Antibody Fv design against an Acidilobus PPC domain-containing protein

The target is a PPC domain-containing protein from Acidilobus: MRAVEVSLSPSSLIIARLHPGEELLESVRQLSRKYSISGGLIVAIGGLKHLEVGVYKQGKYDVQSFDAGEGETIELTSAVGSLALDETGAPSPHIHVTAALPDHQPVSGHLLKGVVSPLAEVFIVSASGTLRRLMDQSIGLPALTL

The starting Fv, with heavy (HC) and light (LC) chains each numbered sequentially, is: VH: EVQLVESGGGLVQPKGSLKLSCAASGFKFFFNTMNWVRQAPGKGLEWVARIYNIFDSYVTYYADSVKDRFTISRDDSQSMLYLQMNNLKTEDTAMYYCVRSSKGYWGQGTSVTVSS VL: DIQMTQSPASLSASVGETVTITCRASGNINDYLAWFQQKQGKSPQLLVYNADSLADGVPSRFSGSGSGTQYSLKINSLQPEDFGSYYCQHAAEYGWTFGGGTKLEIK

Modelled complex:
Amino acid sequence: MRAVEVSLSPSSLIIARLHPGEELLESVRQLSRKYSISGGLIVAIGGLKHLEVGVYKQGKYDVQSFDAGEGETIELTSAVGSLALDETGAPSPHIHVTAALPDHQPVSGHLLKGVVSPLAEVFIVSASGTLRRLMDQSIGLPALTL
Amino acid sequence: EVQLVESGGGLVQPKGSLKLSCAASGFKFFFNTMNWVRQAPGKGLEWVARIYNIFDSYVTYYADSVKDRFTISRDDSQSMLYLQMNNLKTEDTAMYYCVRSSKGYWGQGTSVTVSS
Amino acid sequence: DIQMTQSPASLSASVGETVTITCRASGNINDYLAWFQQKQGKSPQLLVYNADSLADGVPSRFSGSGSGTQYSLKINSLQPEDFGSYYCQHAAEYGWTFGGGTKLEIK
Repeated sequence: MRAVEVSLSPSSLIIARLHPGEELLESVRQLSRKYSISGGLIVAIGGLKHLEVGVYKQGKYDVQSFDAGEGETIELTSAVGSLALDETGAPSPHIHVTAALPDHQPVSGHLLKGVVSPLAEVFIVSASGTLRRLMDQSIGLPALTL
Repeated sequence: EVQLVESGGGLVQPKGSLKLSCAASGFKFFFNTMNWVRQAPGKGLEWVARIYNIFDSYVTYYADSVKDRFTISRDDSQSMLYLQMNNLKTEDTAMYYCVRSSKGYWGQGTSVTVSS
Repeated sequence: DIQMTQSPASLSASVGETVTITCRASGNINDYLAWFQQKQGKSPQLLVYNADSLADGVPSRFSGSGSGTQYSLKINSLQPEDFGSYYCQHAAEYGWTFGGGTKLEIK
């Protein structure tokens, strides 16, 4: 186990409401740039018209895509993730989601794309200092560098 | 062991086209941001293009010198990186390297010569 | 766009000497800078990343330093295998920018 203790930023909570057609990951990246967030916790809920999620499977990434029809929404029941900076200083969000399709069937995975409709609410708890997400050679994955 | 093996170089006339390939092995390709870098004979290194991974929606960036002529792409299922080069110019003559962003791993390069 | 100015363009030195190569950025690059070594006829190899972190397997006689717009690579006690070309590289979200290179030759 690797762990660090960090303080919260003085203005530690950023709250955003996303409008129809906005994309969840890109919106988090924009919030990171606008508010200079270099590390934190991401939580979101809302509705989606389009969702792409992935699961790592035996050296491949298995991606599934879902669309809501007219008058329907995909209920984003939870999005939880971390925000860090990559090796170039760019925002690097890592978000997993659970959602309900219009027929209440649950879907989940690593968020690859989430297009909002009718709205989503995003909360970012900002840490002081910088968290980085870099390739960890021992596991071959990008990981929080602690 | 990490390996990046470029292929597809050769002699081509100006205004011609060429597609370079890079076969990757020994690491989880789909997690990695990939680049092409070139080096003209006797000259320094010039970054050409970058493609991010699926988690960043495969976003691409190009050097101004190749923008609108070159297209970087990848096939994660085959662990392959590509560079489609169109409307080639003599100044595109170089050794072309496949480069993994993380820890700066470079292939051995493939040679491209653009000459009439 | 950030421009990287590397100096000197060439350098002659003897085995056992200490040399320093400098890169200047046209604006603050926040230590997102790497150093590469390229031996004749070979592809480049990473020496230093994040301005001052040594890559795995790189001898401790290499060191990186600097901040803001000014960065340096220092090679203490030059060895025969250290002759070749050296490049600095700025890494940004939109891509990489290389310095012009320094050719290090045996005196």

All structures and binding effects here are computed, and would need confirming by experiment.

The first variant is HC Phe31Tyr + Ile54Leu + Lys103His. Initially, HC Phe31 rests on target Leu141 and Pro142, HC Ile54 on target Leu112, and HC Lys103 on target Gln137. Placed in the starting design, the substitutions shift predicted binding favorably, and this variant becomes the incumbent, the best design so far. The old contacts persist, while HC Leu54 also reaches target Tyr61, and HC His103 meets target Met135 and hydrogen-bonds to Gln137. These additions may explain the gain, though no single substitution can be credited.

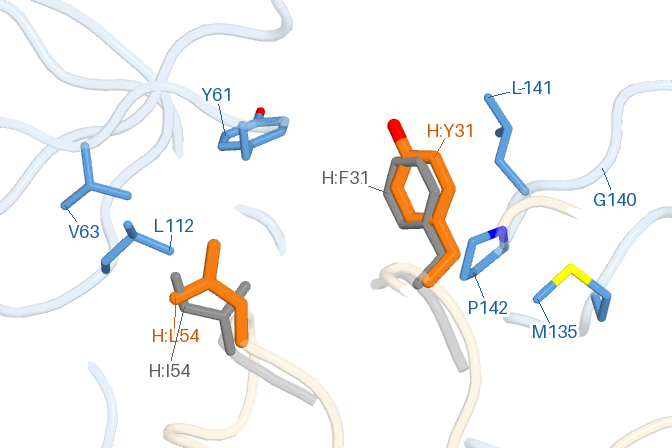
HC Phe31Tyr + Ile54Leu near target Tyr61, Leu112, Leu141 and Pro142, with old side chains gray, new ones orange and target residues blue. Dashes in these pictures mark polar contacts in a single prediction; only those that persist from model to model count as bonds in the text.

Next is HC Lys28Ile + Tyr52Asp + Ser57Thr. HC Lys28 hydrogen-bonds to the backbone of target Ile139, while HC Tyr52 and Ser57 graze target Asp86 and Leu112, respectively. Owing to these substitutions, the modelled complex weakens greatly. No reliable pose emerges, so contacts cannot explain the loss, although isoleucine cannot form lysine's side-chain hydrogen bond.

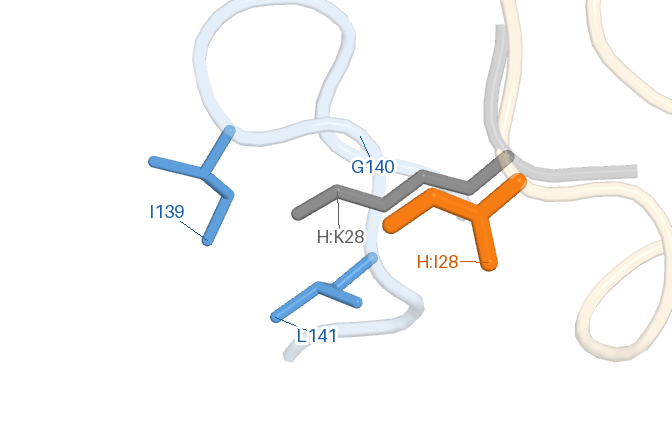
HC Lys28Ile beside target Ile139, Gly140 and Leu141.

HC Asp56Leu replaces a CDR-H2 aspartate that forms a salt bridge with target Arg29. The bottom line is poorer predicted binding, and the incumbent stays. Leucine only brushes the arginine, and a new contact between LC Ala91 and target Thr88 apparently does not repay the lost charge pair in this background.

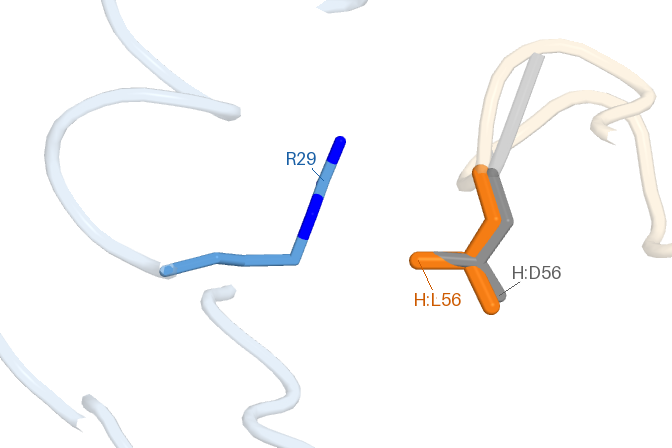
HC Asp56Leu beside target Arg29.

LC Ala91Ile enlarges a CDR-L3 residue that just reaches target Thr88. Its predicted affinity comes out ahead, making it the new incumbent. Isoleucine sits against that loop threonine, and the fuller packing probably outweighs the loss of a backbone hydrogen bond from LC Glu93 to the same residue.

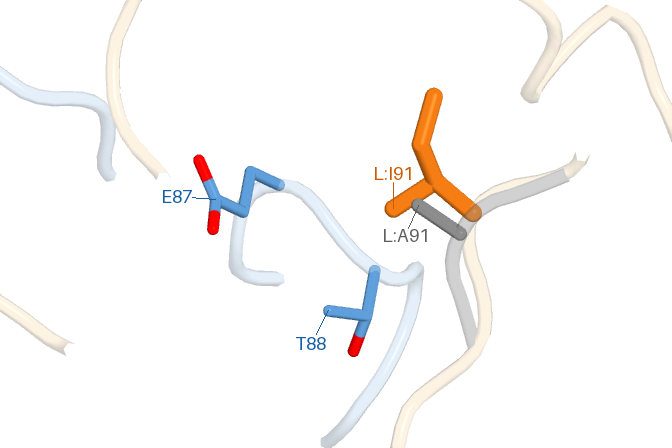
LC Ala91Ile beside target Glu87 and Thr88.

HC Phe30Trp + HC His103Thr + LC Glu93His follows. HC Phe30 lies against target Tyr56, Gly59 and Tyr61, HC His103 hydrogen-bonds to target Gln137, and LC Glu93 pairs with target Arg33 and touches Ala90. In the incumbent, this set shifts computed binding unfavorably. The Tyr61 contact, the hydrogen bond and the salt bridge all disappear from these positions, and any of those losses could contribute.

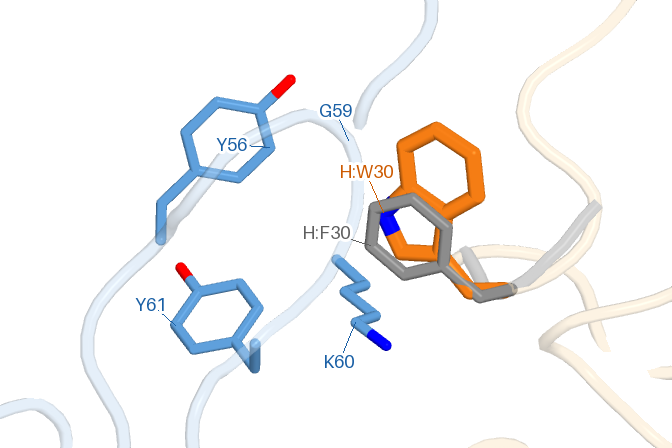
HC Phe30Trp near target Tyr56, Gly59, Lys60 and Tyr61.

LC Ala92Ser adds a hydroxyl to a residue in glancing contact with target Thr88. The modelled complex holds about as before, and the incumbent is retained. Serine's contact is equally marginal, suggesting that the hydroxyl finds no useful partner.

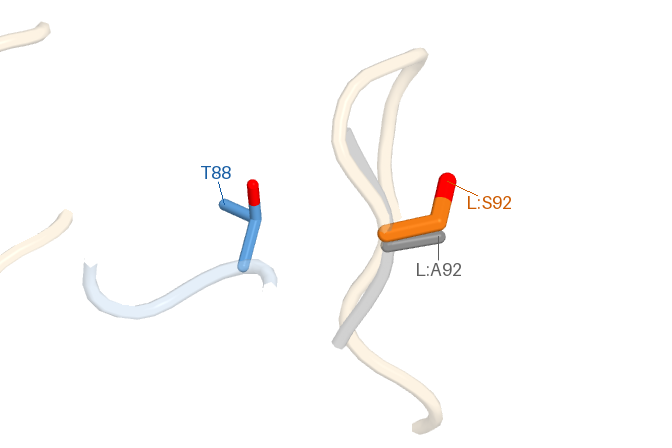
LC Ala92Ser beside target Thr88.

The next variant is HC Phe30Pro + HC Asp56Leu + LC Leu33Phe + LC Ala92Ser. HC Phe30 covers target Tyr56, Gly59 and Tyr61, and HC Asp56 pairs with target Arg29. LC Leu33 has no lasting target contact, and LC Ala92 grazes target Thr88. The net result is improved predicted binding, and all four substitutions carry forward.

HC Pro30 and LC Phe33 make no steady contact, LC Ser92 remains marginal, and HC Leu56 skims target Arg29, Asp86 and Ala90 through Ser92. Elsewhere, HC Lys28 gains a hydrogen bond to target Tyr56, HC Tyr31 gains one to the backbone of target Tyr61, and HC Arg50 meets target Thr88, while some contacts with target Pro142, Met135 and Glu87 lapse. The loops may have resettled, which could explain why HC Asp56Leu is accommodated here despite its cost alone.

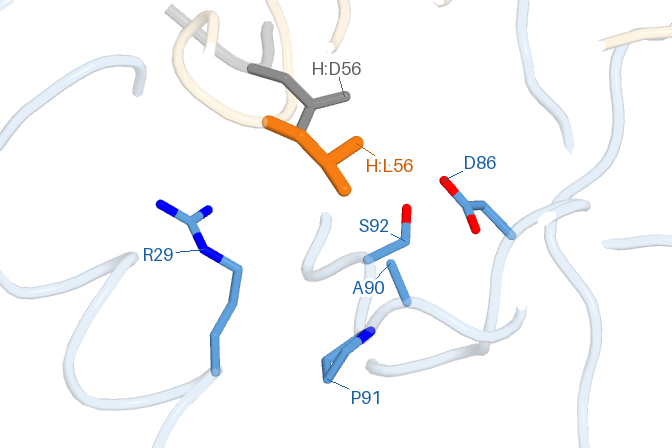
HC Asp56Leu among target Arg29, Asp86, Ala90, Pro91 and Ser92.

HC Tyr31Arg + HC Leu56Thr + LC Ile91Val + LC Glu93Gln also spans both chains. HC Tyr31 engages target Tyr61 and Leu141, HC Leu56 has only light contacts, LC Ile91 rests on target Thr88, and LC Glu93 engages target Arg33, Thr88 and Ala90. Predicted affinity comes out far behind the incumbent's. Without a dependable pose, losing the aromatic ring or the salt bridge is only a possible cause.

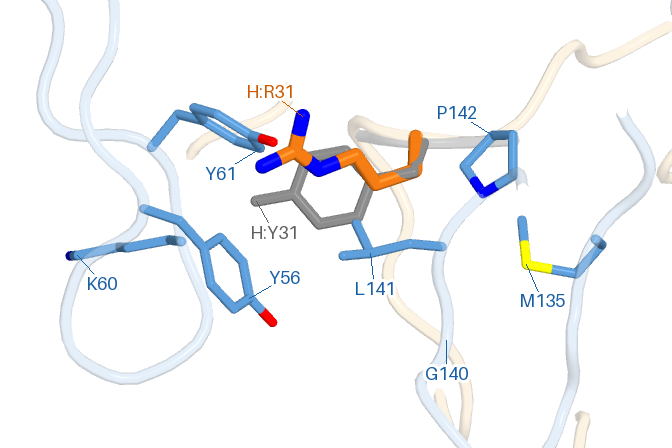
HC Tyr31Arg, overlaid on the incumbent's pose, near target Tyr56, Tyr61 and Leu141.

HC Lys28Met replaces a CDR-H1 lysine that hydrogen-bonds to target Tyr56 and the Ile139 backbone and touches Gly140. It leaves predicted binding about where it was and is not adopted. Methionine lies against target Gly59 and Gly140, and HC Tyr31 gains a hydrogen bond to the backbone of target Gly59, plausibly offsetting the lost bonds.

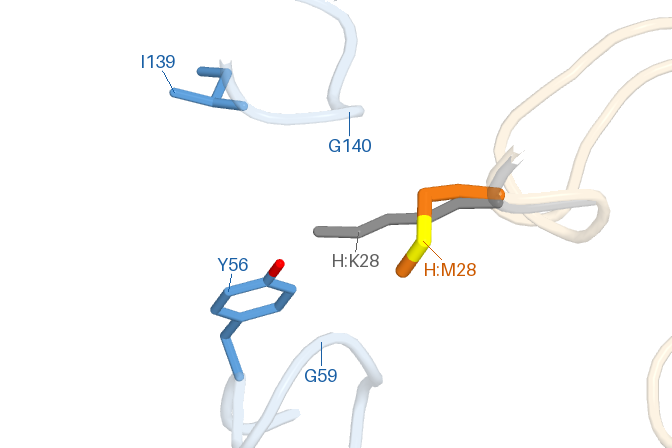
HC Lys28Met near target Tyr56, Gly59, Ile139 and Gly140.

HC Tyr52Asn + Asn53Gly + Leu54Thr alters a stretch of CDR-H2. The tyrosine hydrogen-bonds to target Thr88 and contacts Ala90, the asparagine brushes target Pro142, and the leucine meets target Leu112. With these substitutions, the modelled complex weakens sharply. HC Asn52 and Gly53 lack steady contacts, HC Thr54 scarcely reaches target Leu112, and HC Arg50 leaves target Thr88. The smaller residues probably fail to fill this part of the interface.

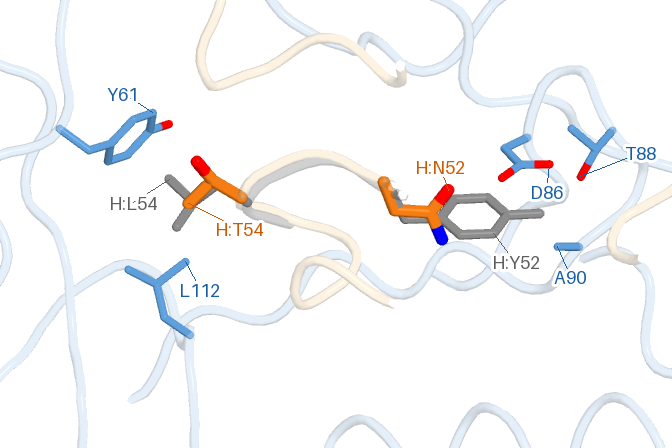
HC Tyr52Asn + Leu54Thr near target Tyr61, Thr88, Ala90 and Leu112.

LC Tyr94Pro changes a residue in faint contact with target Arg33. The bottom line is much poorer predicted binding. No trustworthy pose is found, but proline restricts the backbone and may distort the loop carrying LC Ile91 and Glu93.

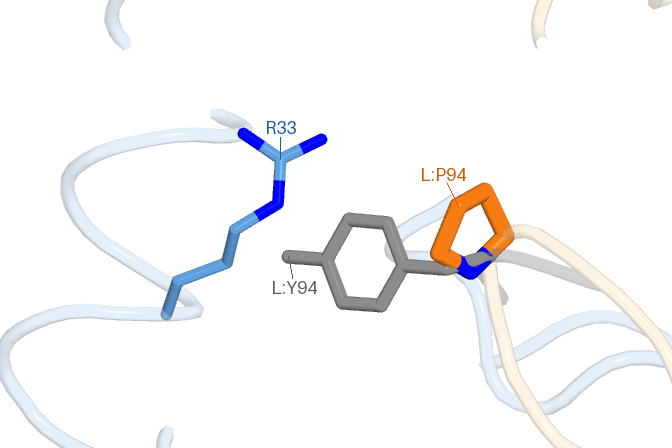
LC Tyr94Pro, overlaid on the incumbent's pose, beside target Arg33.

LC Tyr32Arg replaces a CDR-L1 ring lying against target Gly89. Computed affinity comes out about even, and the incumbent stays. The new arginine sits near the like charge of target Arg132, and the contacts do not explain why this is tolerated.

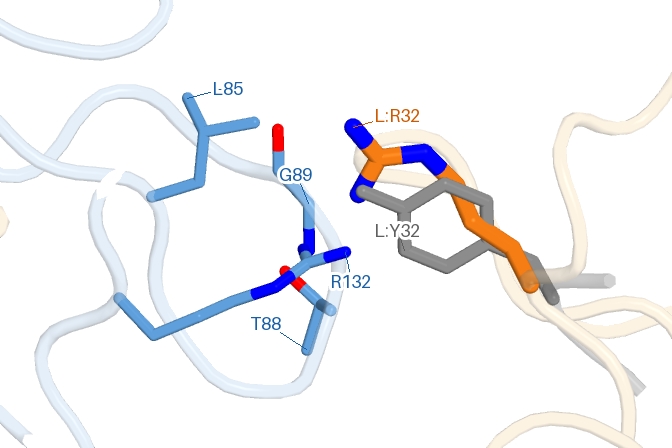
LC Tyr32Arg near target Leu85, Thr88, Gly89 and Arg132.

In HC Leu54Phe + Ser57Asn + Ser101Tyr, the original residues respectively touch target Leu112, hydrogen-bond to target Arg29 and contact target Glu87. Placed in the incumbent, the set shifts predicted binding very unfavorably. HC Phe54 adds contacts with target Tyr61 and Val63, and HC Tyr101 bonds to the backbone of target Glu87, but HC Asn57 disengages. The lost hydrogen bond, or strain from the larger rings, may outweigh the additions.

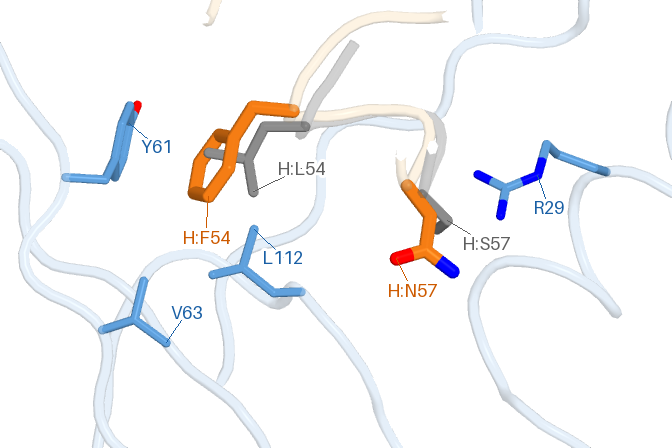
HC Leu54Phe + Ser57Asn near target Arg29, Tyr61, Val63 and Leu112.

Next comes HC Tyr31Phe + Arg50Ser + Phe55His. HC Tyr31 bonds to the backbone of target Tyr61, HC Arg50 leans on target Thr88, and HC Phe55 nestles against target Tyr61, His110 and Pro142. Owing to the combination, the complex is predicted to weaken greatly. HC Phe31 packs broadly but lacks the hydrogen bond, HC Ser50 loses contact, and HC His55 bonds to target Tyr61 but leaves Pro142. HC Tyr52 and Ser57 also lose their hydrogen bonds, suggesting a wider loosening of CDR-H2.

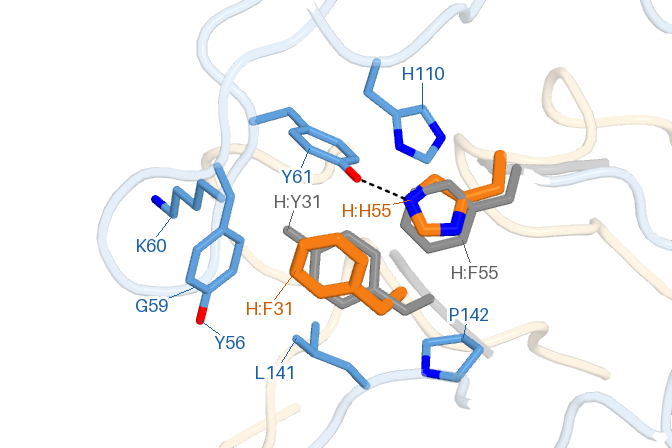
HC Tyr31Phe + Phe55His near target Tyr56, Tyr61, His110, Leu141 and Pro142.

HC Arg50Glu reverses the charge of a residue resting on target Thr88. The upshot is far poorer predicted binding. Glutamate hardly reaches the threonine, and HC Ser101 leaves target Glu87, although LC Tyr32 now touches that residue and LC Tyr94 bonds to target Arg33. A shorter, negative side chain probably suits the neighborhood of target Asp86 and Glu87 poorly.

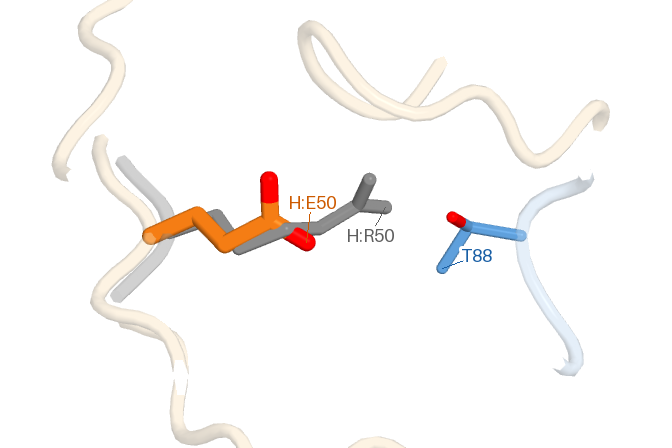
HC Arg50Glu beside target Thr88.

The best design overall carries HC Phe30Pro + Phe31Tyr + Ile54Leu + Asp56Leu + Lys103His and LC Leu33Phe + Ala91Ile + Ala92Ser. It has a confidently modelled interface and is predicted to bind far better than the start: VH: EVQLVESGGGLVQPKGSLKLSCAASGFKFPYNTMNWVRQAPGKGLEWVARIYNLFLSYVTYYADSVKDRFTISRDDSQSMLYLQMNNLKTEDTAMYYCVRSSHGYWGQGTSVTVSS VL: DIQMTQSPASLSASVGETVTITCRASGNINDYFAWFQQKQGKSPQLLVYNADSLADGVPSRFSGSGSGTQYSLKINSLQPEDFGSYYCQHISEYGWTFGGGTKLEIK

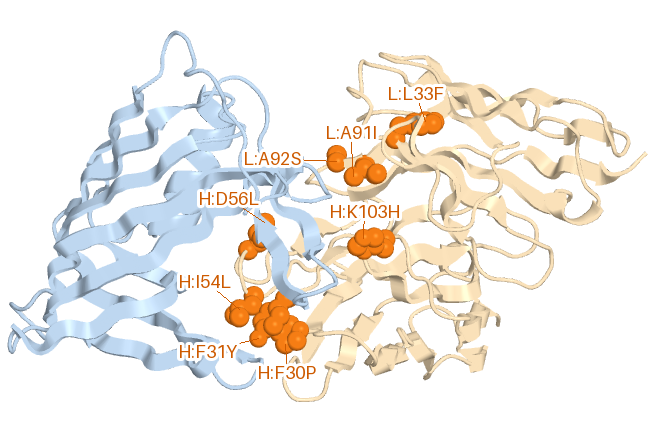
The final complex, with the target pale blue, the binder pale orange and side chains that differ from the start as orange spheres.

The predictions favor a binder that surrounds the target's Thr88 loop, with a larger hydrophobic residue such as isoleucine at LC 91, arginine at HC 50 and tyrosine at HC 52. The first two have support from single substitutions. On the less direct evidence of combined changes, they favor HC Tyr31, Leu54 and Phe55 over the largely hydrophobic patch around target Tyr61, Leu112, Leu141 and Pro142. They likewise favor polar partners: LC Glu93 for target Arg33, HC Ser57 for target Arg29 and HC His103 for target Gln137.

Methionine at HC 28, arginine at LC 32 and serine at LC 92 appear neutral. The predictions disfavor an acid at HC 50, proline at LC 94, shrinking HC 52 through 54 together, and removing the HC 56 salt bridge without accompanying changes.